The target is ribosome-recycling factor from Staphylococcus haemolyticus.

Target sequence: MSDIIQDTKARMSKSIDNLSRELANISAGRANSNLLSGVTVDYYGAPTPVQQLASINVPEARLLVISPYDKSSVADIEKAIYAANLGVNPTSDGEVIRITVPALTEERRKELVKNVKKIGEDAKVSIRNIRRDINDQLKKDEKNGDITEDDLRSQTEDVQKATDNSIKEIDQLVEDKEKDIMSV

Starting minibinder: PSLEEVIHIVEHEEEGMEEALDQFLPQAARLGDEADAAGDFDTAAFLLELGEAINKAARRATPENLAELLRYLRELRRRQQ

Predicted complex (target, then binder):
Amino acid sequence: MSDIIQDTKARMSKSIDNLSRELANISAGRANSNLLSGVTVDYYGAPTPVQQLASINVPEARLLVISPYDKSSVADIEKAIYAANLGVNPTSDGEVIRITVPALTEERRKELVKNVKKIGEDAKVSIRNIRRDINDQLKKDEKNGDITEDDLRSQTEDVQKATDNSIKEIDQLVEDKEKDIMSV
Amino acid sequence: PSLEEVIHIVEHEEEGMEEALDQFLPQAARLGDEADAAGDFDTAAFLLELGEAINKAARRATPENLAELLRYLRELRRRQQ
Repeated sequence: MSDIIQDTKARMSKSIDNLSRELANISAGRANSNLLSGVTVDYYGAPTPVQQLASINVPEARLLVISPYDKSSVADIEKAIYAANLGVNPTSDGEVIRITVPALTEERRKELVKNVKKIGEDAKVSIRNIRRDINDQLKKDEKNGDITEDDLRSQTEDVQKATDNSIKEIDQLVEDKEKDIMSV
Repeated sequence: PSLEEVIHIVEHEEEGMEEALDQFLPQAARLGDEADAAGDFDTAAFLLELGEAINKAARRATPENLAELLRYLRELRRRQQ
């Protein structure tokens, strides 16, 4: 019986993990080093992640500064960033590469908030579907004599508690993302 | 489910109310998207509030949550007439 509550929590956690991944894919218009995570540079004939060839700093909300360890790599790194088609144009002074991330327009910001809310709503429905599935199984188990009426009541309340906690977590994730979008 | 079916199920607290609300939620969201695209921001805001009322009632069907939900559902019916 504790297995069914553990299964409930695991299923709900998976839905929240999916929500987190979907929210992370929504760009908030901030500079961060993950912008370059897929960028490789041909370094002495080998594709090399830019993070291995340079320090990457975010001194301001919409500014990335890339400081190559080897000054001779500046042009190659700049070219690789440009070729990656990230919607930004790097500039360099021969020693560092600077990327300015464009600010979100008000129209774009509203669209992103709408998407964030939609994803959050879908996640809540997923949580409630899990609750319904488990509660139906618990009722069947009680009817079959596998658990007592007291067990059904107790475990139904445990499932509701897991549901409430999951929805609170979803609300927090959505709120945090909305604030992130609105603060840019 | 149709708006009339949802109103009926909530008014009578019929079995399957929660599932009907979850099925209706994307329909309300689509109406909100259409209103927003048409520049009808008052209707779009109303439909967001309806969605919140649906979520509250689907999470816990207290008399307070059901009464609030019915008020929004009846207002939607009024707007579509």

Every structure here is computed, and every statement about binding is inferred from those models rather than measured.

The first design is D22Y+A28V+A45D. In the starting binder, Asp22 on helix 2 rests against target Val125 and forms salt bridges with target Arg128 and Arg132, while Ala28 and Ala45 make no lasting contact. The swaps are expected to reduce affinity sharply, so the starting sequence remains the incumbent, the best design so far. The variant cannot be placed reliably on the target. Removing an acid from beside the arginines is a plausible cause, though the other swaps could also disturb the binder's fold.

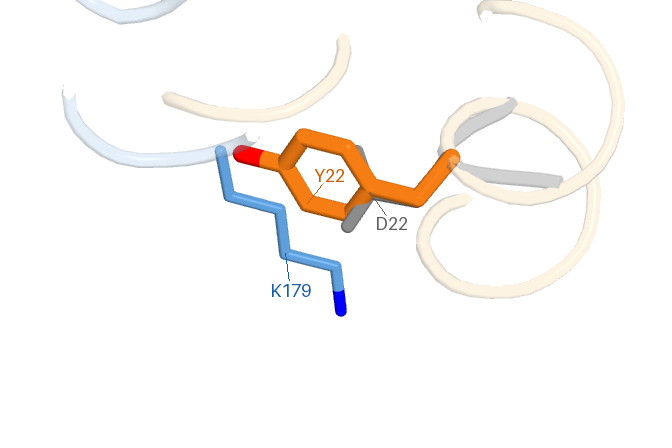
D22Y with the old binder overlaid on the new pose, showing the old side chain in gray, the new one in orange and target Lys179 in blue. Dashes in these pictures mark polar contacts in a single prediction; some don't hold up in repeat predictions, and the text doesn't count them.

Q27R+L48E+R59N changes binder Gln27 and Leu48, which have no steady target partner, and Arg59 at the end of helix 3. That arginine lies against target Asp164 and Ile167, pairs with the aspartate's charge and has a backbone hydrogen bond with target Arg131. This design is expected to enhance affinity greatly and becomes the incumbent. Binder Arg27 stays unengaged, Glu48 gains a salt bridge to target Lys117, and Asn59 hydrogen-bonds to target Asp164, with backbone bonds to Arg131 and Gln160. The new charge pair may help, as may removing a positive charge near the target's arginines.

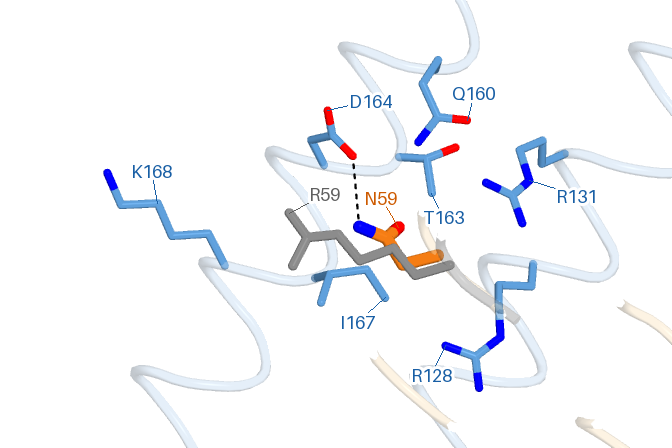
R59N among target Arg128, Arg131, Gln160, Asp164 and Ile167.

Next comes E18W+D22Y+A58Q+N59Q. Binder Glu18 bridges target Arg131 and Arg132, and binder Ala58 sits against target Arg128 with a backbone bond to Arg131. Binder Asp22 and Asn59 make the contacts already described. Affinity is expected to be much reduced, and the incumbent stays. No dependable binding pose emerges. Aromatic rings in place of the acids probably leave the arginines without partners, and glutamine may crowd position 58.

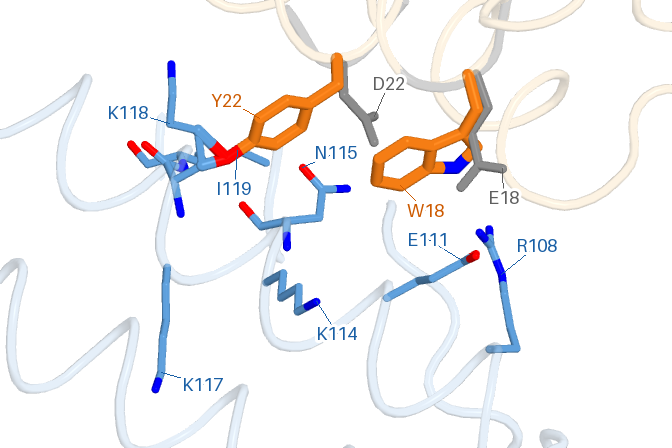
D22Y and E18W, with the old binder overlaid on the new pose, near target Glu111, Lys114, Asn115 and Lys118.

E18W+N59K again replaces binder Glu18, the partner of target Arg131 and Arg132, along with binder Asn59, which bonds to target Arg131, Gln160 and Asp164. The pair is expected to reduce affinity steeply and is dropped. The pose is too uncertain for contacts to be read, but losing an acid and adding a base should both work against an arginine-rich surface.

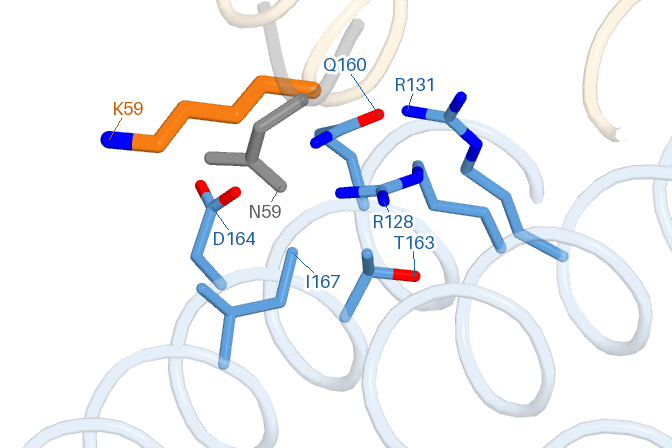
N59K with target Arg128, Arg131, Gln160 and Asp164.

In L25I+A58E+R60Q, the outgoing binder Leu25 only grazes target Glu121, Val125 and Arg128. Binder Ala58 lies against target Arg128, and binder Arg60, in the following loop, leans on target Gln160 and bridges Asp164. A large reduction in affinity is expected, leaving the incumbent in place. The model settles on no trustworthy arrangement. Glutamate may be too big for position 58 despite its suitable charge, and glutamine at 60 cannot form a salt bridge.

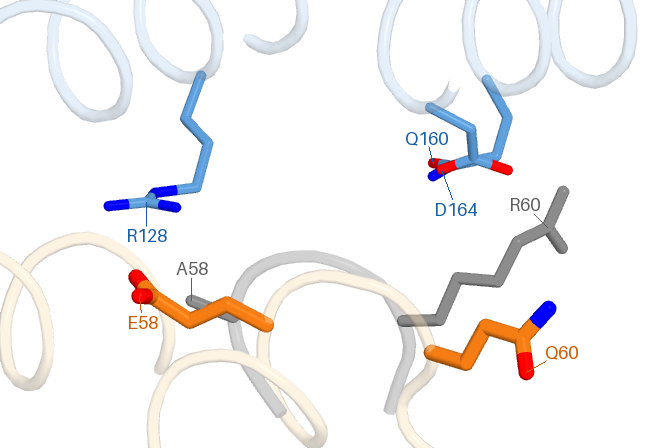
A58E and R60Q beside target Arg128, Gln160 and Asp164.

N59W+R60S swaps neighboring binder residues that both touch target Gln160 and Asp164. It is expected to reduce affinity greatly and is not kept. Binder Trp59 spreads over target Lys124, Arg128, Arg131, Thr163 and Ile167 without the earlier hydrogen bonds, and binder Ser60 holds no contact. Elsewhere, binder Asp33 gains a bridge to target Lys118, while binder Glu48 and Asn55 lose their bonds to target Lys117 and Glu121, respectively. The ring seems to shift the binder, and the added packing apparently cannot repay the lost polar contacts.

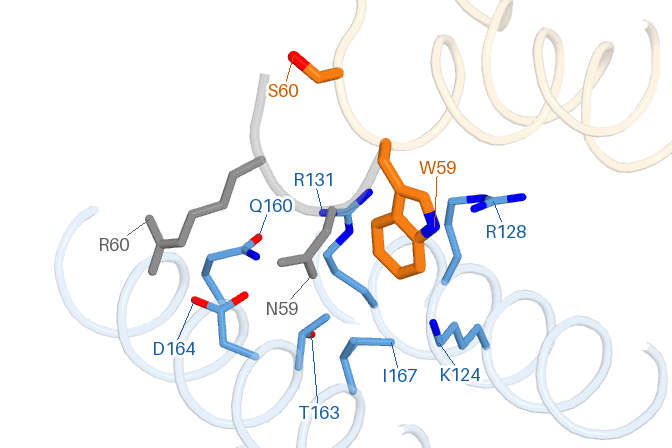
N59W and R60S with target Lys124, Arg128, Arg131, Gln160, Asp164 and Ile167.

A29R+D36E alters binder helix 2, where Ala29 has no stable contact and Asp36 pairs with target Lys110. These swaps are expected to enhance affinity, and both are carried forward. Binder Arg29 lies along target Lys118 and bridges Glu121, binder Glu36 pairs with target Lys114, and binder Leu25 settles against target Glu121. The longer side chains probably reach complementary charges more easily, though their contributions cannot be separated.

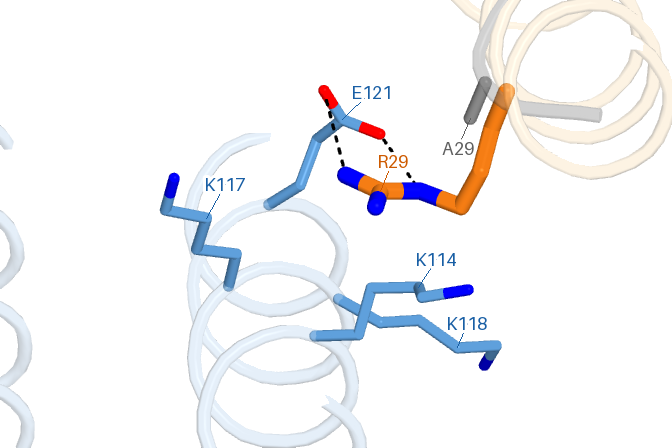
A29R with target Lys114, Lys117, Lys118 and Glu121.

E18Q+N59W neutralizes binder Glu18, which bridges target Arg131 and Arg132. It also replaces binder Asn59, which now hydrogen-bonds to target Arg128, touches Ile167 and keeps its backbone bonds. The design is expected to reduce affinity markedly, so the incumbent holds. Binder Gln18 hydrogen-bonds to target Arg131 and the Arg128 backbone. Binder Trp59 contacts target Arg131, Asp164 and Ile167 but no longer bonds to Arg128 or Gln160. Binder Asp22 also loses its bridge to target Arg132, and binder Arg29 leaves target Lys118. Lost charge at 18, bulk at 59 or both could be responsible.

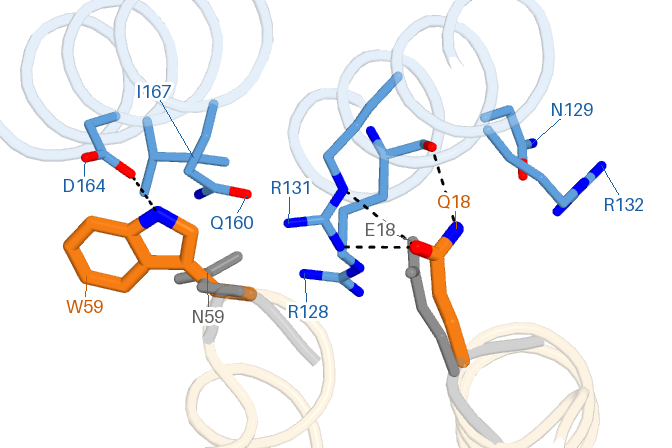
N59W and E18Q among target Arg128, Arg131, Arg132, Asp164 and Ile167.

D22W+R29S+R60T replaces binder residues that all form salt bridges: Asp22 with target Arg128 and Arg132, Arg29 with target Glu121, and Arg60 with target Asp164. Expected affinity is heavily reduced, and the swaps are discarded. The complex has no reliable pose, plausibly because charge pairs vanish all along the interface.

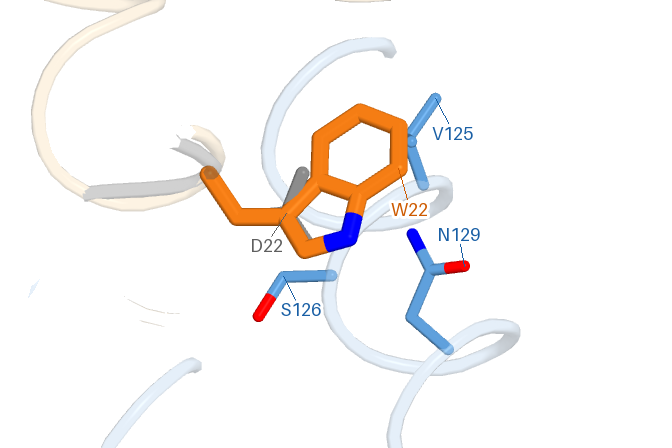
D22W, with the old binder overlaid on the new pose, beside target Val125, Ser126 and Asn129.

E48F+N59D changes binder Glu48, the partner of target Lys117, and binder Asn59, which hydrogen-bonds to target Arg128. Affinity is expected to stay about level, and the incumbent is retained. Binder Phe48 finds no steady contact, while Asp59 forms a salt bridge with target Arg128. Binder Asp33 picks up target Lys114 as binder Arg29 slips off target Lys118. Gains and losses may cancel, or each may matter little.

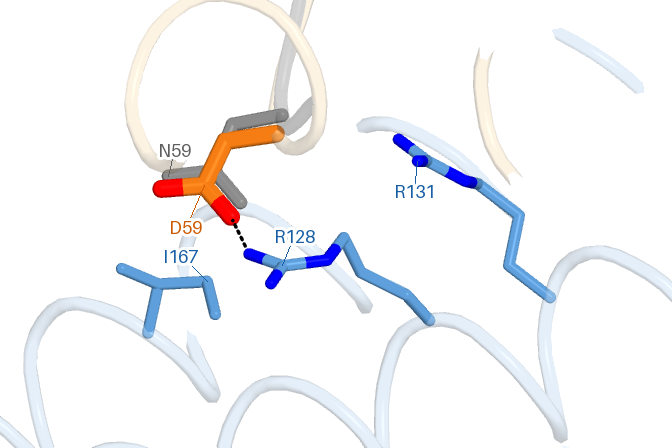
N59D with target Arg128, Arg131 and Ile167.

L3V+G51R+N59D+A67D combines the same swap beside target Arg128 with changes at binder Leu3, Gly51 and Ala67, none of which steadily touches the target. The set is expected to enhance affinity slightly and becomes the incumbent. Binder Arg51 bridges target Glu121, binder Asp59 bridges target Arg128, and binder Asp33 again reaches target Lys114. Binder Val3 and Asp67 remain unengaged, so the added charge pairs are the likeliest source of the small gain.

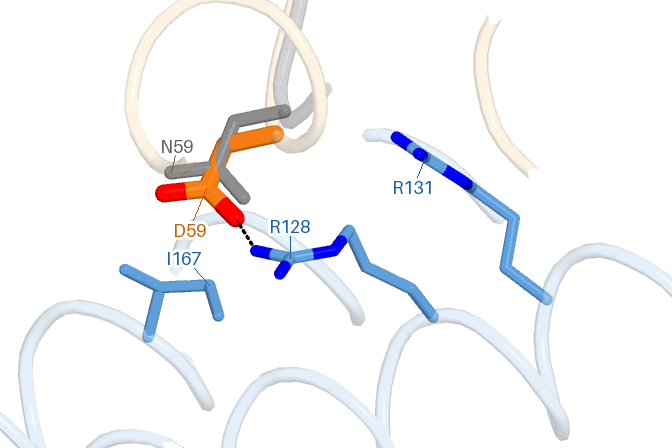
N59D next to target Arg128, Arg131 and Ile167.

E13Q+R27E+G32R+D59N changes binder Glu13, Arg27 and Gly32, all without steady contacts, and reverts Asp59, the salt-bridge partner of target Arg128. This is expected to leave affinity essentially unchanged, and the incumbent stands. Binder Asn59 hydrogen-bonds to target Arg128, binder Arg32 merely brushes target Lys114, and the other new residues stay free. Binder Glu18 and Asp22 lose their bridges to target Arg132, which suggests that these particular bridges are dispensable or offset by new packing around target Glu121.

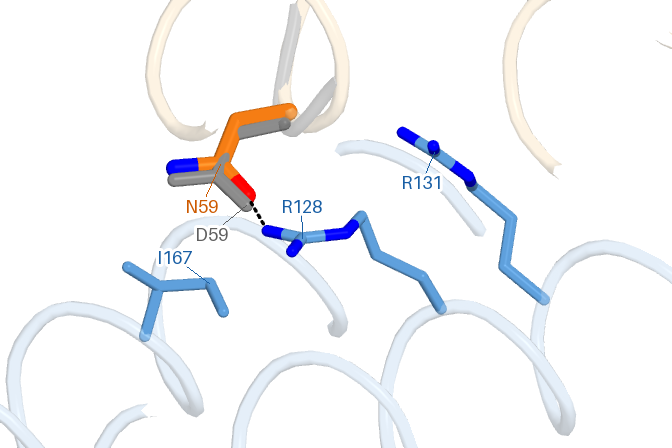
D59N with target Arg128, Arg131 and Ile167.

D22F+R29S+D59R exchanges binder Asp22 and Asp59, both paired with target Arg128, and binder Arg29, paired with target Glu121. Together the swaps are expected to reduce affinity severely, and none is kept. No credible pose is found. The target arginine loses its acidic partners and would face a like charge, which is a likely contributor.

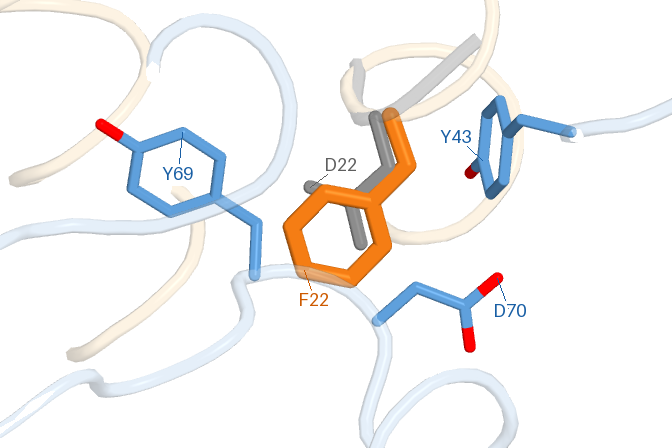
D22F, with the old binder overlaid on the new pose, near target Tyr43, Tyr69 and Asp70.

D22H+R29S+R51G replaces binder Asp22, which touches target Val125, Arg128 and Arg132, and the binder arginines that bridge target Glu121. The design is expected to reduce affinity, and the incumbent remains. Binder His22 lies against target Val125 and Arg128 and hydrogen-bonds to the latter, while binder Ser29 and Gly51 make no lasting contact. Binder Glu19 takes over from Glu18 in bridging target Arg132. The missing salt bridges to target Glu121 and Arg128 probably explain the loss, with histidine perhaps standing in partly for aspartate.

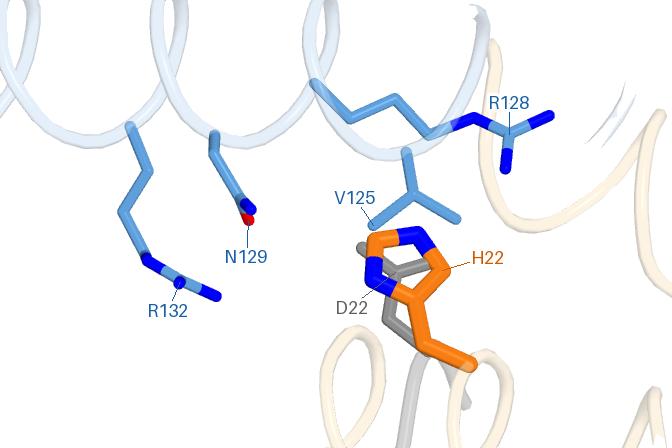
D22H with target Val125, Arg128, Asn129 and Arg132.

The best design overall is the one produced by L3V+G51R+N59D+A67D, which also inherits Q27R+A29R+D36E+L48E. Its interface is modelled with confidence, and its swaps are expected to enhance affinity greatly over the start.

Final sequence: PSVEEVIHIVEHEEEGMEEALDQFLPRARRLGDEAEAAGDFDTAAFLEELREAINKAADRATPENLDELLRYLRELRRRQQ

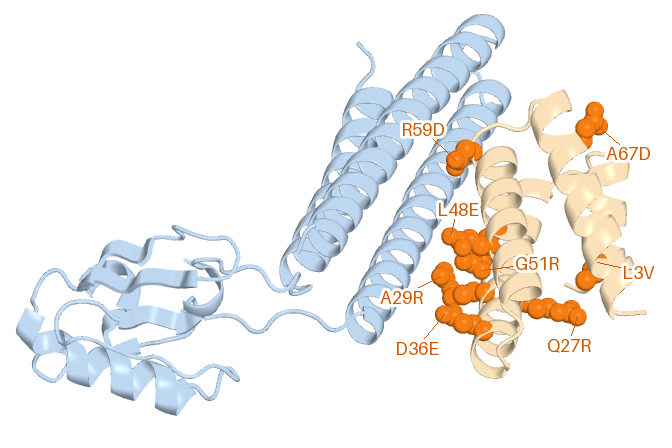
The whole final complex, with the target in pale blue, the binder in pale orange and side chains that differ from the start as orange spheres.

The predictions favor a binder whose helices 2 and 3 match the charges on the target's helical face. The target's Arg128, Arg131 and Arg132 are best met by acids at binder positions 18 and 22, a small alanine at 58, and aspartate or asparagine at 59, which fare about equally. The target's acids suit arginine: binder Arg29 and Arg51 at target Glu121, supported by binder Leu25 and Asn55, and binder Arg60 at target Asp164. Binder acids at 33 and 36 meet target Lys114, and one at 48 meets target Lys117, though it may be replaceable.

The predictions disfavor designs with aromatic residues at binder positions 18 or 22, larger side chains at 58, tryptophan or a positive charge at 59, or neutral replacements for Glu18, Arg29 or Arg60. All of these swaps come in combinations, so each single-position preference is an inference.